Side-chain changes in a minibinder against a Bacillus transglycosylase

Target, a Bacillus transglycosylase or one domain of it: MATEHQTCVCDHCGTKFHIKGCSKVRKYDNGGRRHYIKCPRCQTEYRSYYTNEKIRRMQQKVKKLTVLRLKAQAQKGIDVYKQKYTQARKELETAMLQLREEMETPRP

Starting binder: GDMKPRLAINPSELGSASRRAHVFVWEHAAVGDDALYRVNLARSDGRLLRARFVRAPRREIRRTAIRRAREWLRQ

The two are predicted to dock like this:
């Protein structure tokens, strides 16, 4: 049931594996982190996202606002956190895209 | 703080095998059955084609991610 959602077929070697347990993090000296999935057979890395300390704080803000928003909607059906959530989510999305481009752009 | 890996969608499931794009879905936050996910459409060489936050019920995230990825591939 739920475990089917975590299954990947490696594009390189064809092996089938669960992504849970194959999720890895590489930490950089500057506080950056690369999050990726690593095939357990051929070791091919599938990059997923990057974070830095600023982004990790933004992730926590979005997480808190999501919880507050969902609880308020369930309680009264009123979305009092919509504007704050939307702004925080957009800022996080922009920052994450920018960091990935910076970390994946070849140096001049 | 790190998002939790929740599912992978292979290129054959998207009808886009010639593009070799994968979808990885990460859970960022959840309350009950409702959750916020990060949905990445990326090639196996690491090139990101699209990434967005998507709100969906837990039981619907696979269907939602497939639908969104197909829409993105048509753009």
């Amino acid at each position: 049931m739920a475990t089917e959602h975590q299954t990947c077929v490696c594009d390189h070697c064809g092996t089938k594996f669960h992504i849970k347990g194959c999720s890895k993090v590489r930490k950089y000296d500057n506080g950056g982190r690369r999050h990726y999935i690593k095939c357990p057979r051929c070791q091919t890395e599938y990059r997923s996202y990057y974070t830095n300390e600023k982004i990790r704080r933004m992730q926590q803000k979005v997480k808190k606002l999501t919880v507050l928003r969902l609880k308020a909607q369930a309680q009264k059906g009123i979305d009092v956190y919509k504007q704050k959530y939307t702004q925080a989510r957009k800022e996080l999305e922009t920052a994450m895209l920018q960091l990935r481009e910076e970390m994946e752009t070849p140096r001049p | 703080g790190d998002m939790k890996p929740r599912l992978a969608i292979n290129p054959s499931e998207l009808g886009s095998a010639s593009r070799r794009a994968h979808v990885f879905v990460w859970e960022h936050a959840a309350v009950g059955d409702d959750a916020l996910y990060r949905v990445n459409l990326a090639r196996s060489d690491g090139r990101l084609l699209r990434a967005r936050f998507v709100r969906a019920p837990r039981r619907e995230i696979r269907r939602t991610a497939i639908r969104r990825a197909r829409e993105w591939l048509r753009q």

All structures and binding effects described here were predicted by computation, and none was measured.

The first variant changed the starting binder, our initial reference, from D to W at position 2, a loop residue resting against target H35. In short, predicted binding was far worse. The variant could not be placed reliably on the target, so it is only a guess that the indole was too bulky.

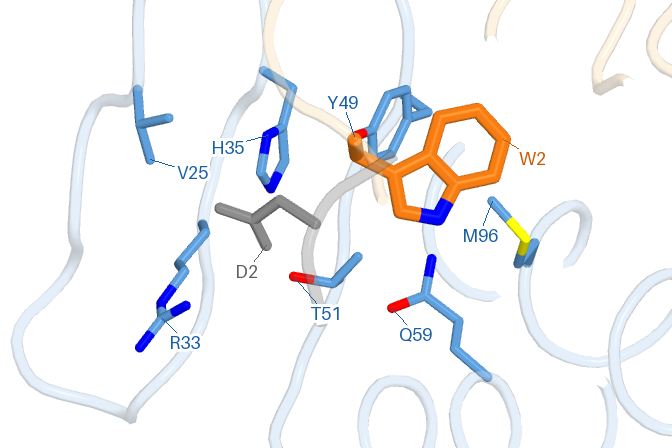
D to W at position 2, overlaid on the earlier pose near target H35 and Y49, with the old side chain gray, the new one orange and target residues blue. Throughout, dashed lines are the polar contacts of just the one model drawn; a bond that most other predictions lack is treated as absent in the text.

Next came L to R at position 7, where the first-strand leucine lay against target H5. With this mutation, the complex was predicted to be far less stable. No dependable pose emerged, but a long, charged side chain may be a poor substitute for leucine's compact nonpolar surface.

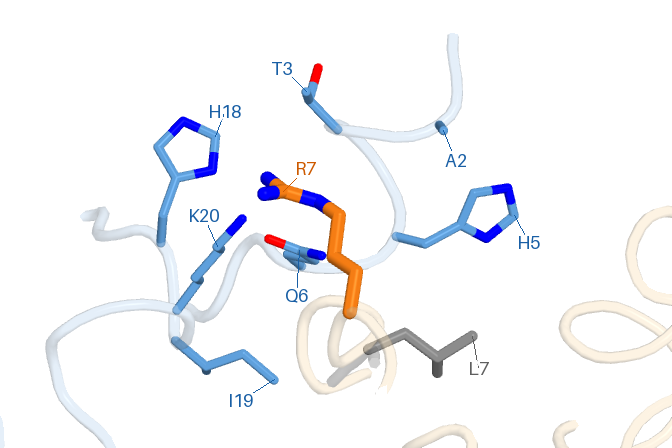
L to R at position 7, overlaid on the earlier pose near target H5, Q6 and I19.

F to W at position 24 enlarged a second-strand ring that sat against target C8, I37 and Y46. Its computed effect was to reduce binding sharply. The binding mode was uncertain, though this hydrophobic patch may lack room for an indole.

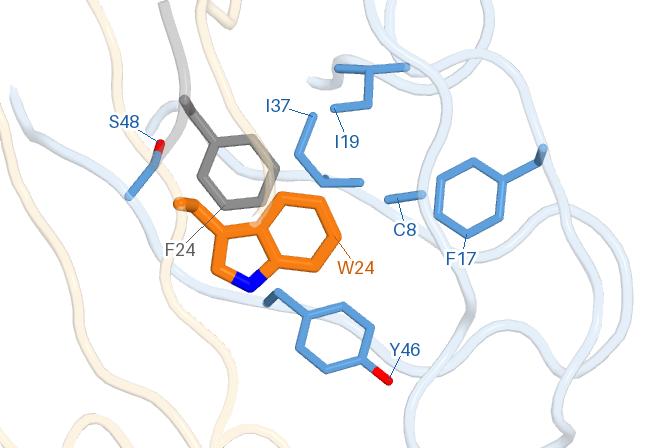
F to W at position 24, with target C8, I37 and Y46.

In the binder's helix, R to Y at position 62 replaced an arginine that leaned on target H5. The mutation was expected to weaken binding greatly. Without a trustworthy model of the complex, the cause remained open.

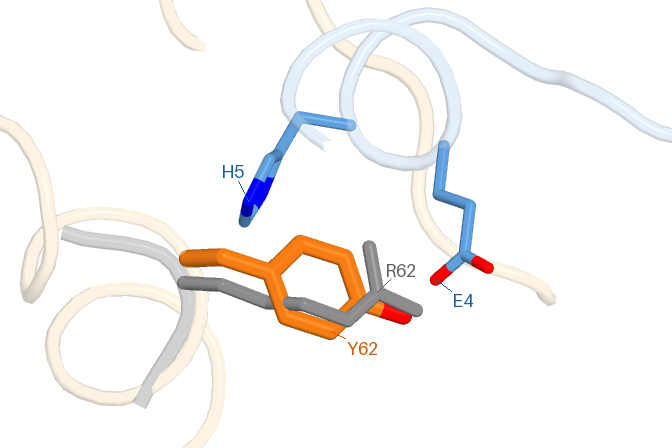
R to Y at position 62, overlaid on the earlier pose beside target E4 and H5.

N to V at position 10 altered a loop residue that touched target V9 and hydrogen-bonded to its backbone. Predicted affinity fell steeply, and the binder found no convincing position. Valine's side chain cannot form hydrogen bonds, so the loss of that polar anchor is a plausible cause.

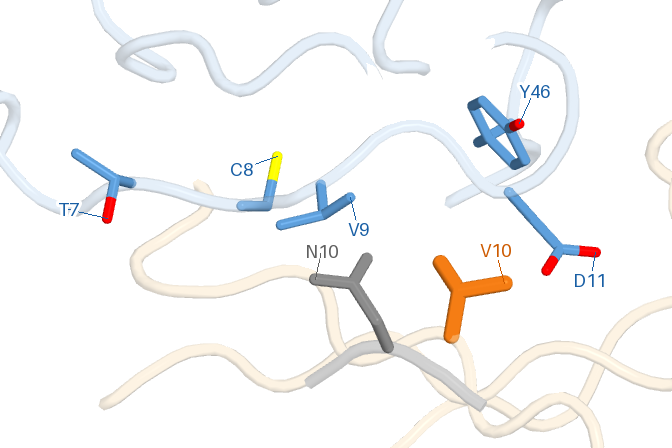
N to V at position 10, with target T7, C8 and V9.

One variant combined F to W at position 24 with W to H at position 26. On the second strand, binder F24 had met target C8, I37 and Y46, while binder W26 had covered target I37, S48 and Y49. The prediction was for much weaker binding than the reference, with no reliable pose. Since the mutation at 24 had done badly alone, this said little about histidine at 26.

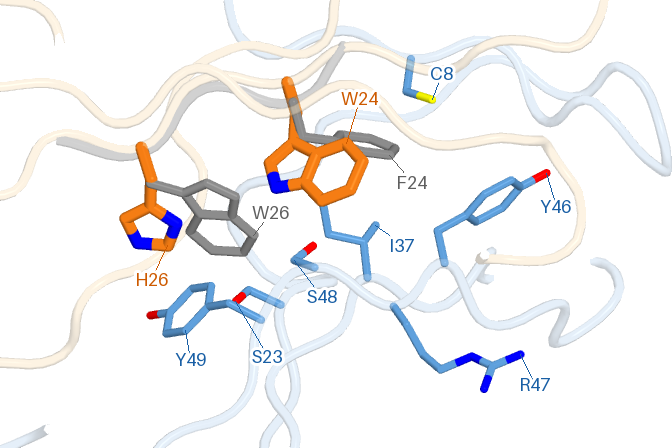
F to W at position 24 and W to H at position 26, overlaid on the earlier pose near target I37, Y46, S48 and Y49.

H to R at position 22 replaced a second-strand histidine lying against target D11. Put briefly, binding was predicted to be far worse. Arginine would seem a natural partner for an aspartate, and the complex was too uncertain to show why it fared so poorly.

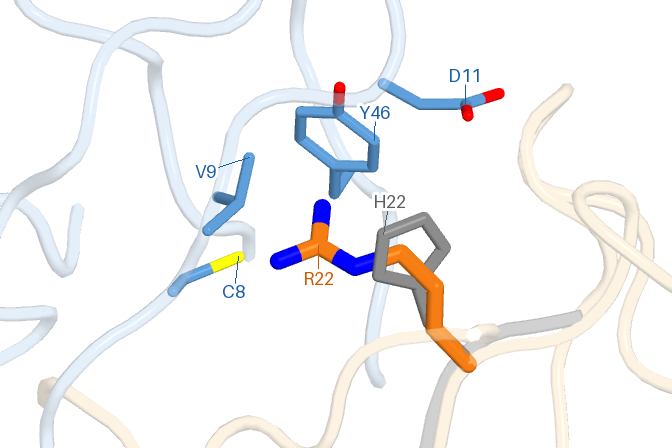
H to R at position 22, overlaid on the earlier pose near target V9, D11 and Y46.

D to A at position 45 trimmed a loop residue whose backbone hydrogen-bonded to target R47. With alanine there, the modelled complex was far less stable and had no well-defined arrangement. Alanine could make the same backbone bond, so that contact does not explain the result; perhaps the aspartate helped shape the loop.

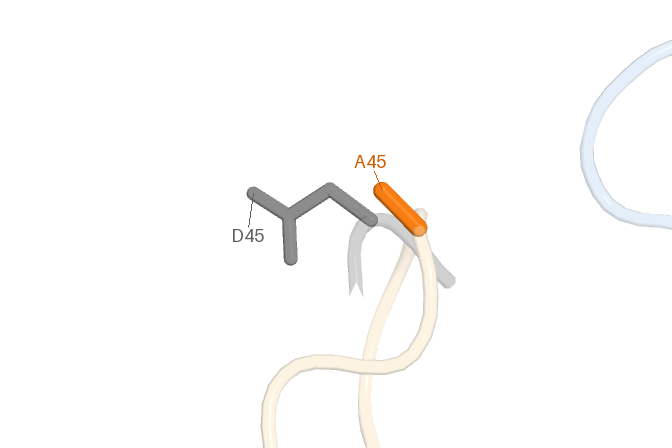
D to A at position 45, with no target residue near enough to be drawn.

Still on the starting design, F to Y at position 53 added a hydroxyl to a fourth-strand residue that nestled among target R89, L92, E93 and M96, its backbone bonded to E93. The computed effect was a large improvement in binding, and this variant became the reference.

The tyrosine kept those contacts and added a backbone hydrogen bond to target R89. Elsewhere, binder H22 reached target Y46 and binder W26 bonded to target S48, while binder D34 and L36 left target L70 and Y85. The hydroxyl had no evident hydrogen-bond partner on the target, so the gain may reflect a change in how the whole binder was seated.

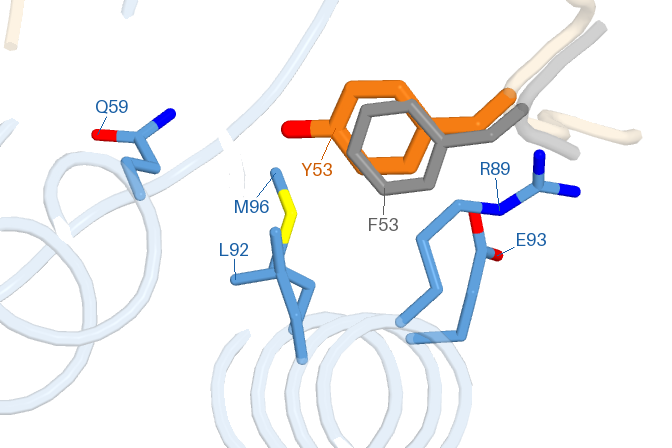
F to Y at position 53, with target R89, L92, E93 and M96.

A to V at position 42 came together with R to E at position 55. The third-strand alanine had only grazed target R47, and the fourth-strand arginine had lain on target L70, close to the positive charge of target R69. The pair was expected to improve binding, and both were carried into the new reference.

Binder V42 now met target Y46, and binder E55 formed a salt bridge with target R69 and a hydrogen bond with target Y85. Binder D34 also recovered target L70. Turning repulsion into attraction and adding nonpolar contact could each have helped, but neither mutation was tested alone.

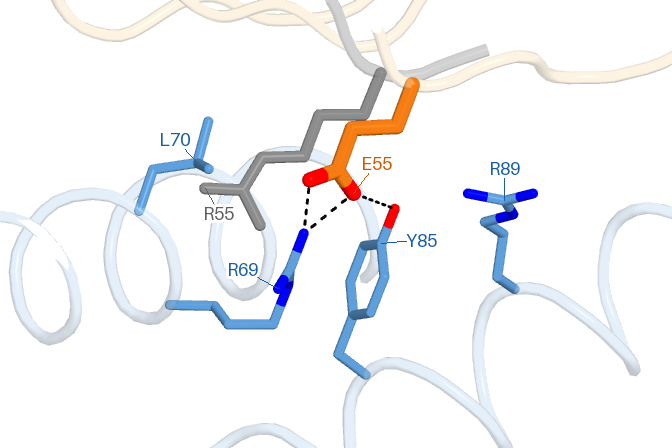
R to E at position 55, with target R69, L70 and Y85.

R to Q at position 6, on the first strand, was paired with G to I at position 46, in a loop. Both old residues hydrogen-bonded through their backbones, to target Q6 and R47 respectively. Predicted affinity held about level, and the reference was kept. The glutamine preserved its bond, as suits a main-chain interaction, while the isoleucine made no lasting contact. A new hydrogen bond from binder S44 to target D11 may have helped offset the loss.

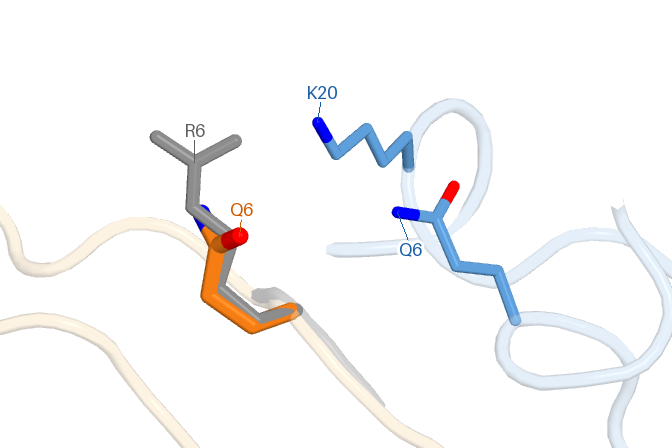
R to Q at position 6, with target Q6 and K20.

L to T at position 7 was tried with A to L at position 51. The leucine had rested on target H5, and the fourth-strand alanine had just brushed target E93. The call was for far weaker predicted binding, and neither mutation was retained.

The threonine still touched target H5 and bonded to its backbone, and the new leucine reached target M96. However, binder M3 lost its hold on target Y49, and binder R20 lost its salt bridge to target D11. Local gains may thus have come at the cost of fit elsewhere, though either mutation could have been responsible.

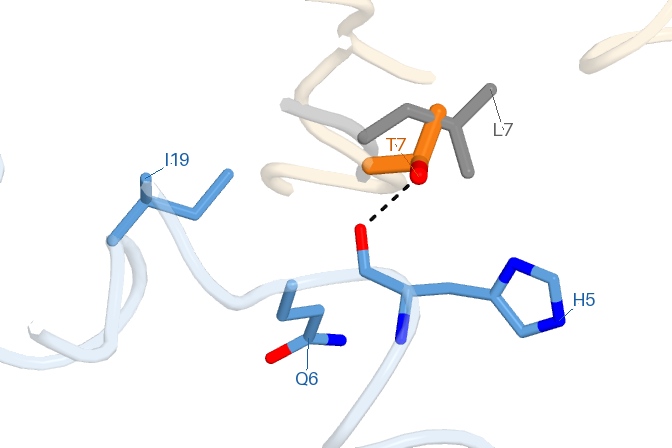
L to T at position 7, with target H5, Q6 and I19.

Y to F at position 53 took the hydroxyl back off the ring lying against target R89, L92, E93 and M96. The short answer was little predicted change in binding, so the reference kept its tyrosine. The phenylalanine retained most of the packing, with backbone bonds to target R89 and E93. The hydroxyl's earlier advantage apparently depended on context, perhaps fading once binder V42 and E55 helped hold the pose.

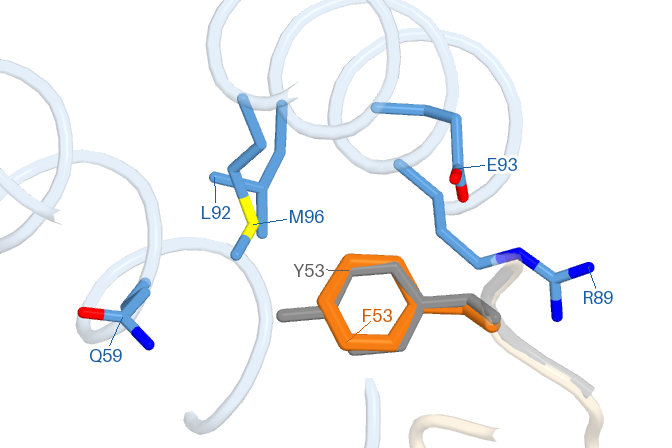
Y to F at position 53, with target R89, L92, E93 and M96.

H to R at position 22 was then made in the current reference, where the histidine touched target C8, D11 and Y46 and bonded to the backbone of target V9. With arginine, the complex was predicted to be about as stable as before, and the histidine stayed. The arginine kept the contacts with target V9 and Y46 and formed a salt bridge with target D11, for no net gain. A better-anchored binder may have been able to absorb a mutation that the starting design could not.

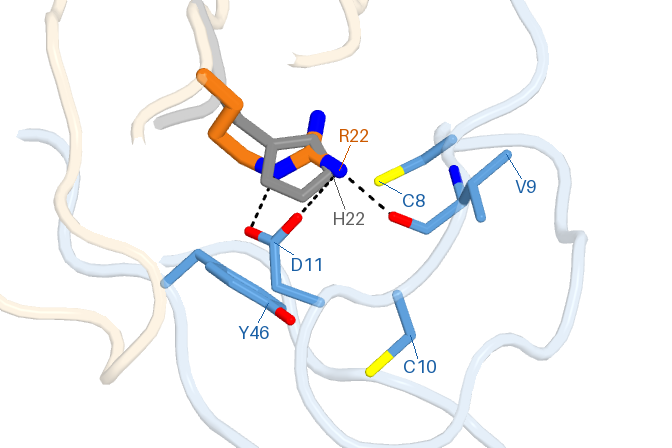
H to R at position 22, with target V9, D11 and Y46.

G to Y at position 46 put a ring on the loop glycine that shared a main-chain hydrogen bond with target R47. This did essentially nothing to computed binding and was not adopted. The tyrosine lay against target R47 in place of that bond, and binder R20 and S44 lost contact with target D11, suggesting a roughly even trade.

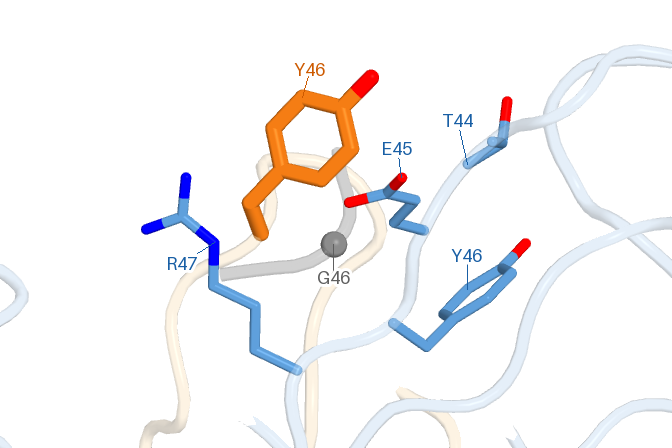
G to Y at binder position 46, with target T44, E45, Y46 and R47.

G to S at position 46 gave a small polar side chain to the same backbone partner of target R47. It was expected to leave binding about as it was, and the glycine remained. The serine had no persistent target contact, so the glycine's bond was probably dispensable.

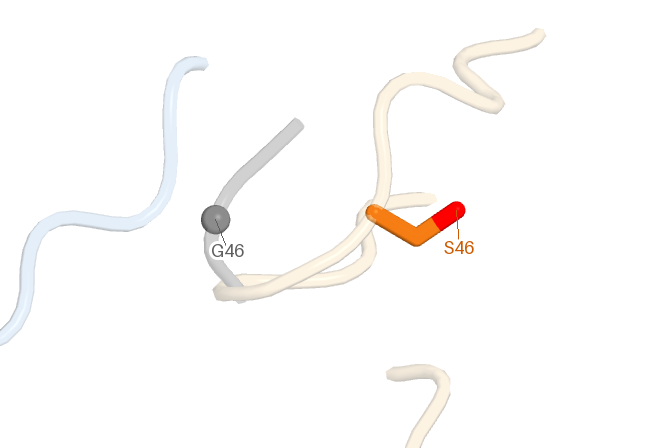
G to S at position 46, with the old binder overlaid on the new pose and no target residue near enough to be drawn.

On the third strand, R to W at position 38 replaced an arginine that formed a salt bridge with target E93 and touched target M96. Predicted affinity improved, and the variant became the reference.

The tryptophan spread across target Y49, E93, M96 and L97 and hydrogen-bonded to the backbone of target S48. Farther away, binder R6 and L7 picked up target M1. A broad ring with its own hydrogen-bond donor probably suited this largely nonpolar patch well enough to outweigh the lost salt bridge.

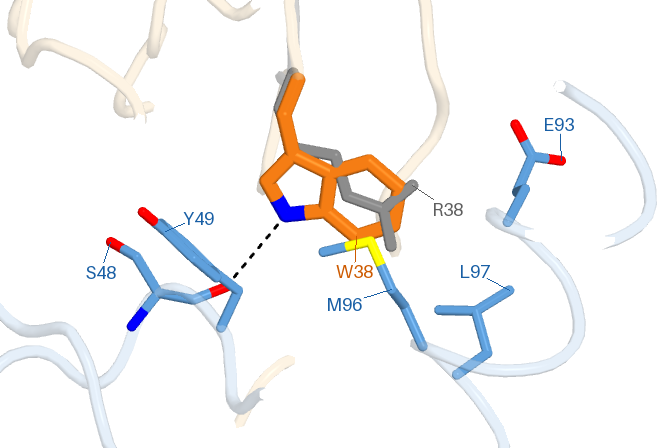
R to W at position 38, with target S48, Y49, E93, M96 and L97.

D to E at position 2 was combined with W to Y at position 38. The aspartate had touched target H35, and the tryptophan had bonded to target S48 while covering target Y49, E93, M96 and L97. Binding was predicted to be about unchanged, so the reference stood. The glutamate only skimmed target H35 and Y49, and the tyrosine kept target Y49 and M96 without the hydrogen bond. A smaller aromatic may suffice here, although new bonds from binder N40 and S44 could have compensated.

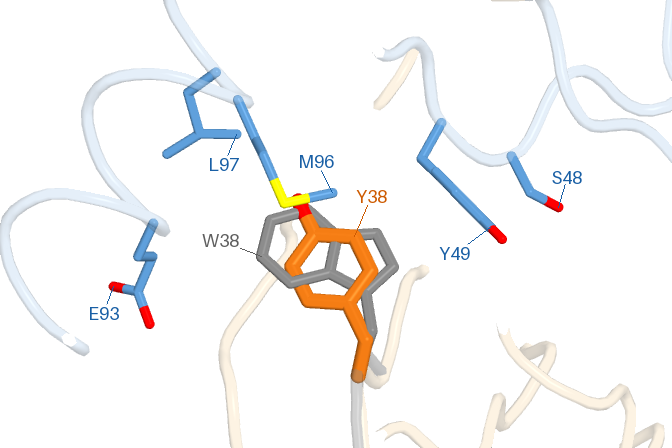
W to Y at position 38, with target S48, Y49 and M96.

The best design overall carried R to W at position 38, A to V at position 42, F to Y at position 53 and R to E at position 55. Its interface was modelled with confidence, and it was predicted to bind far better than the start.

Final binder: GDMKPRLAINPSELGSASRRAHVFVWEHAAVGDDALYWVNLVRSDGRLLRARYVEAPRREIRRTAIRRAREWLRQ

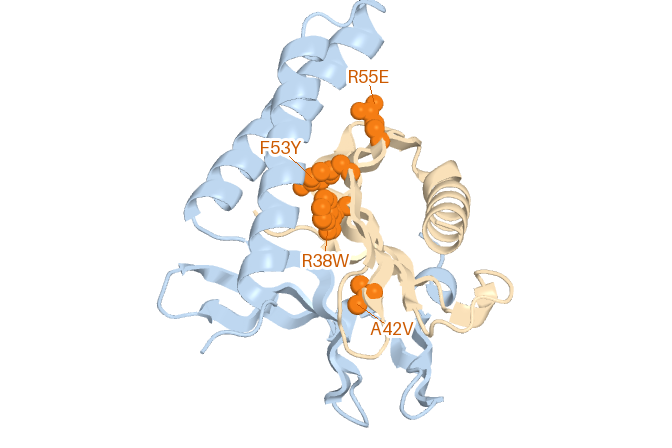
The whole final complex, with the target pale blue, the binder pale orange and the side chains that differ from the start as orange spheres.

Taken together, the predictions favored aromatic side chains on this target's nonpolar patches: binder F24 and W26 around target I37, tryptophan or perhaps tyrosine at binder 38 between target Y49 and M96, and tyrosine at binder 53 against the target helix spanning R89 to M96, where phenylalanine served equally in a later design. They also favored, as a pair, valine at binder 42 against target Y46 and an acid in place of a like charge at binder 55, facing target R69.

On the evidence of the starting design, they favored keeping binder L7 and R62 against target H5, the amide of binder N10 by the target backbone, and binder D45 in its loop, while avoiding tryptophan at binder 2 or 24. Binder position 46 accepted varied side chains without benefit, and arginine at binder 22 was tolerated only after the predicted interface had improved elsewhere.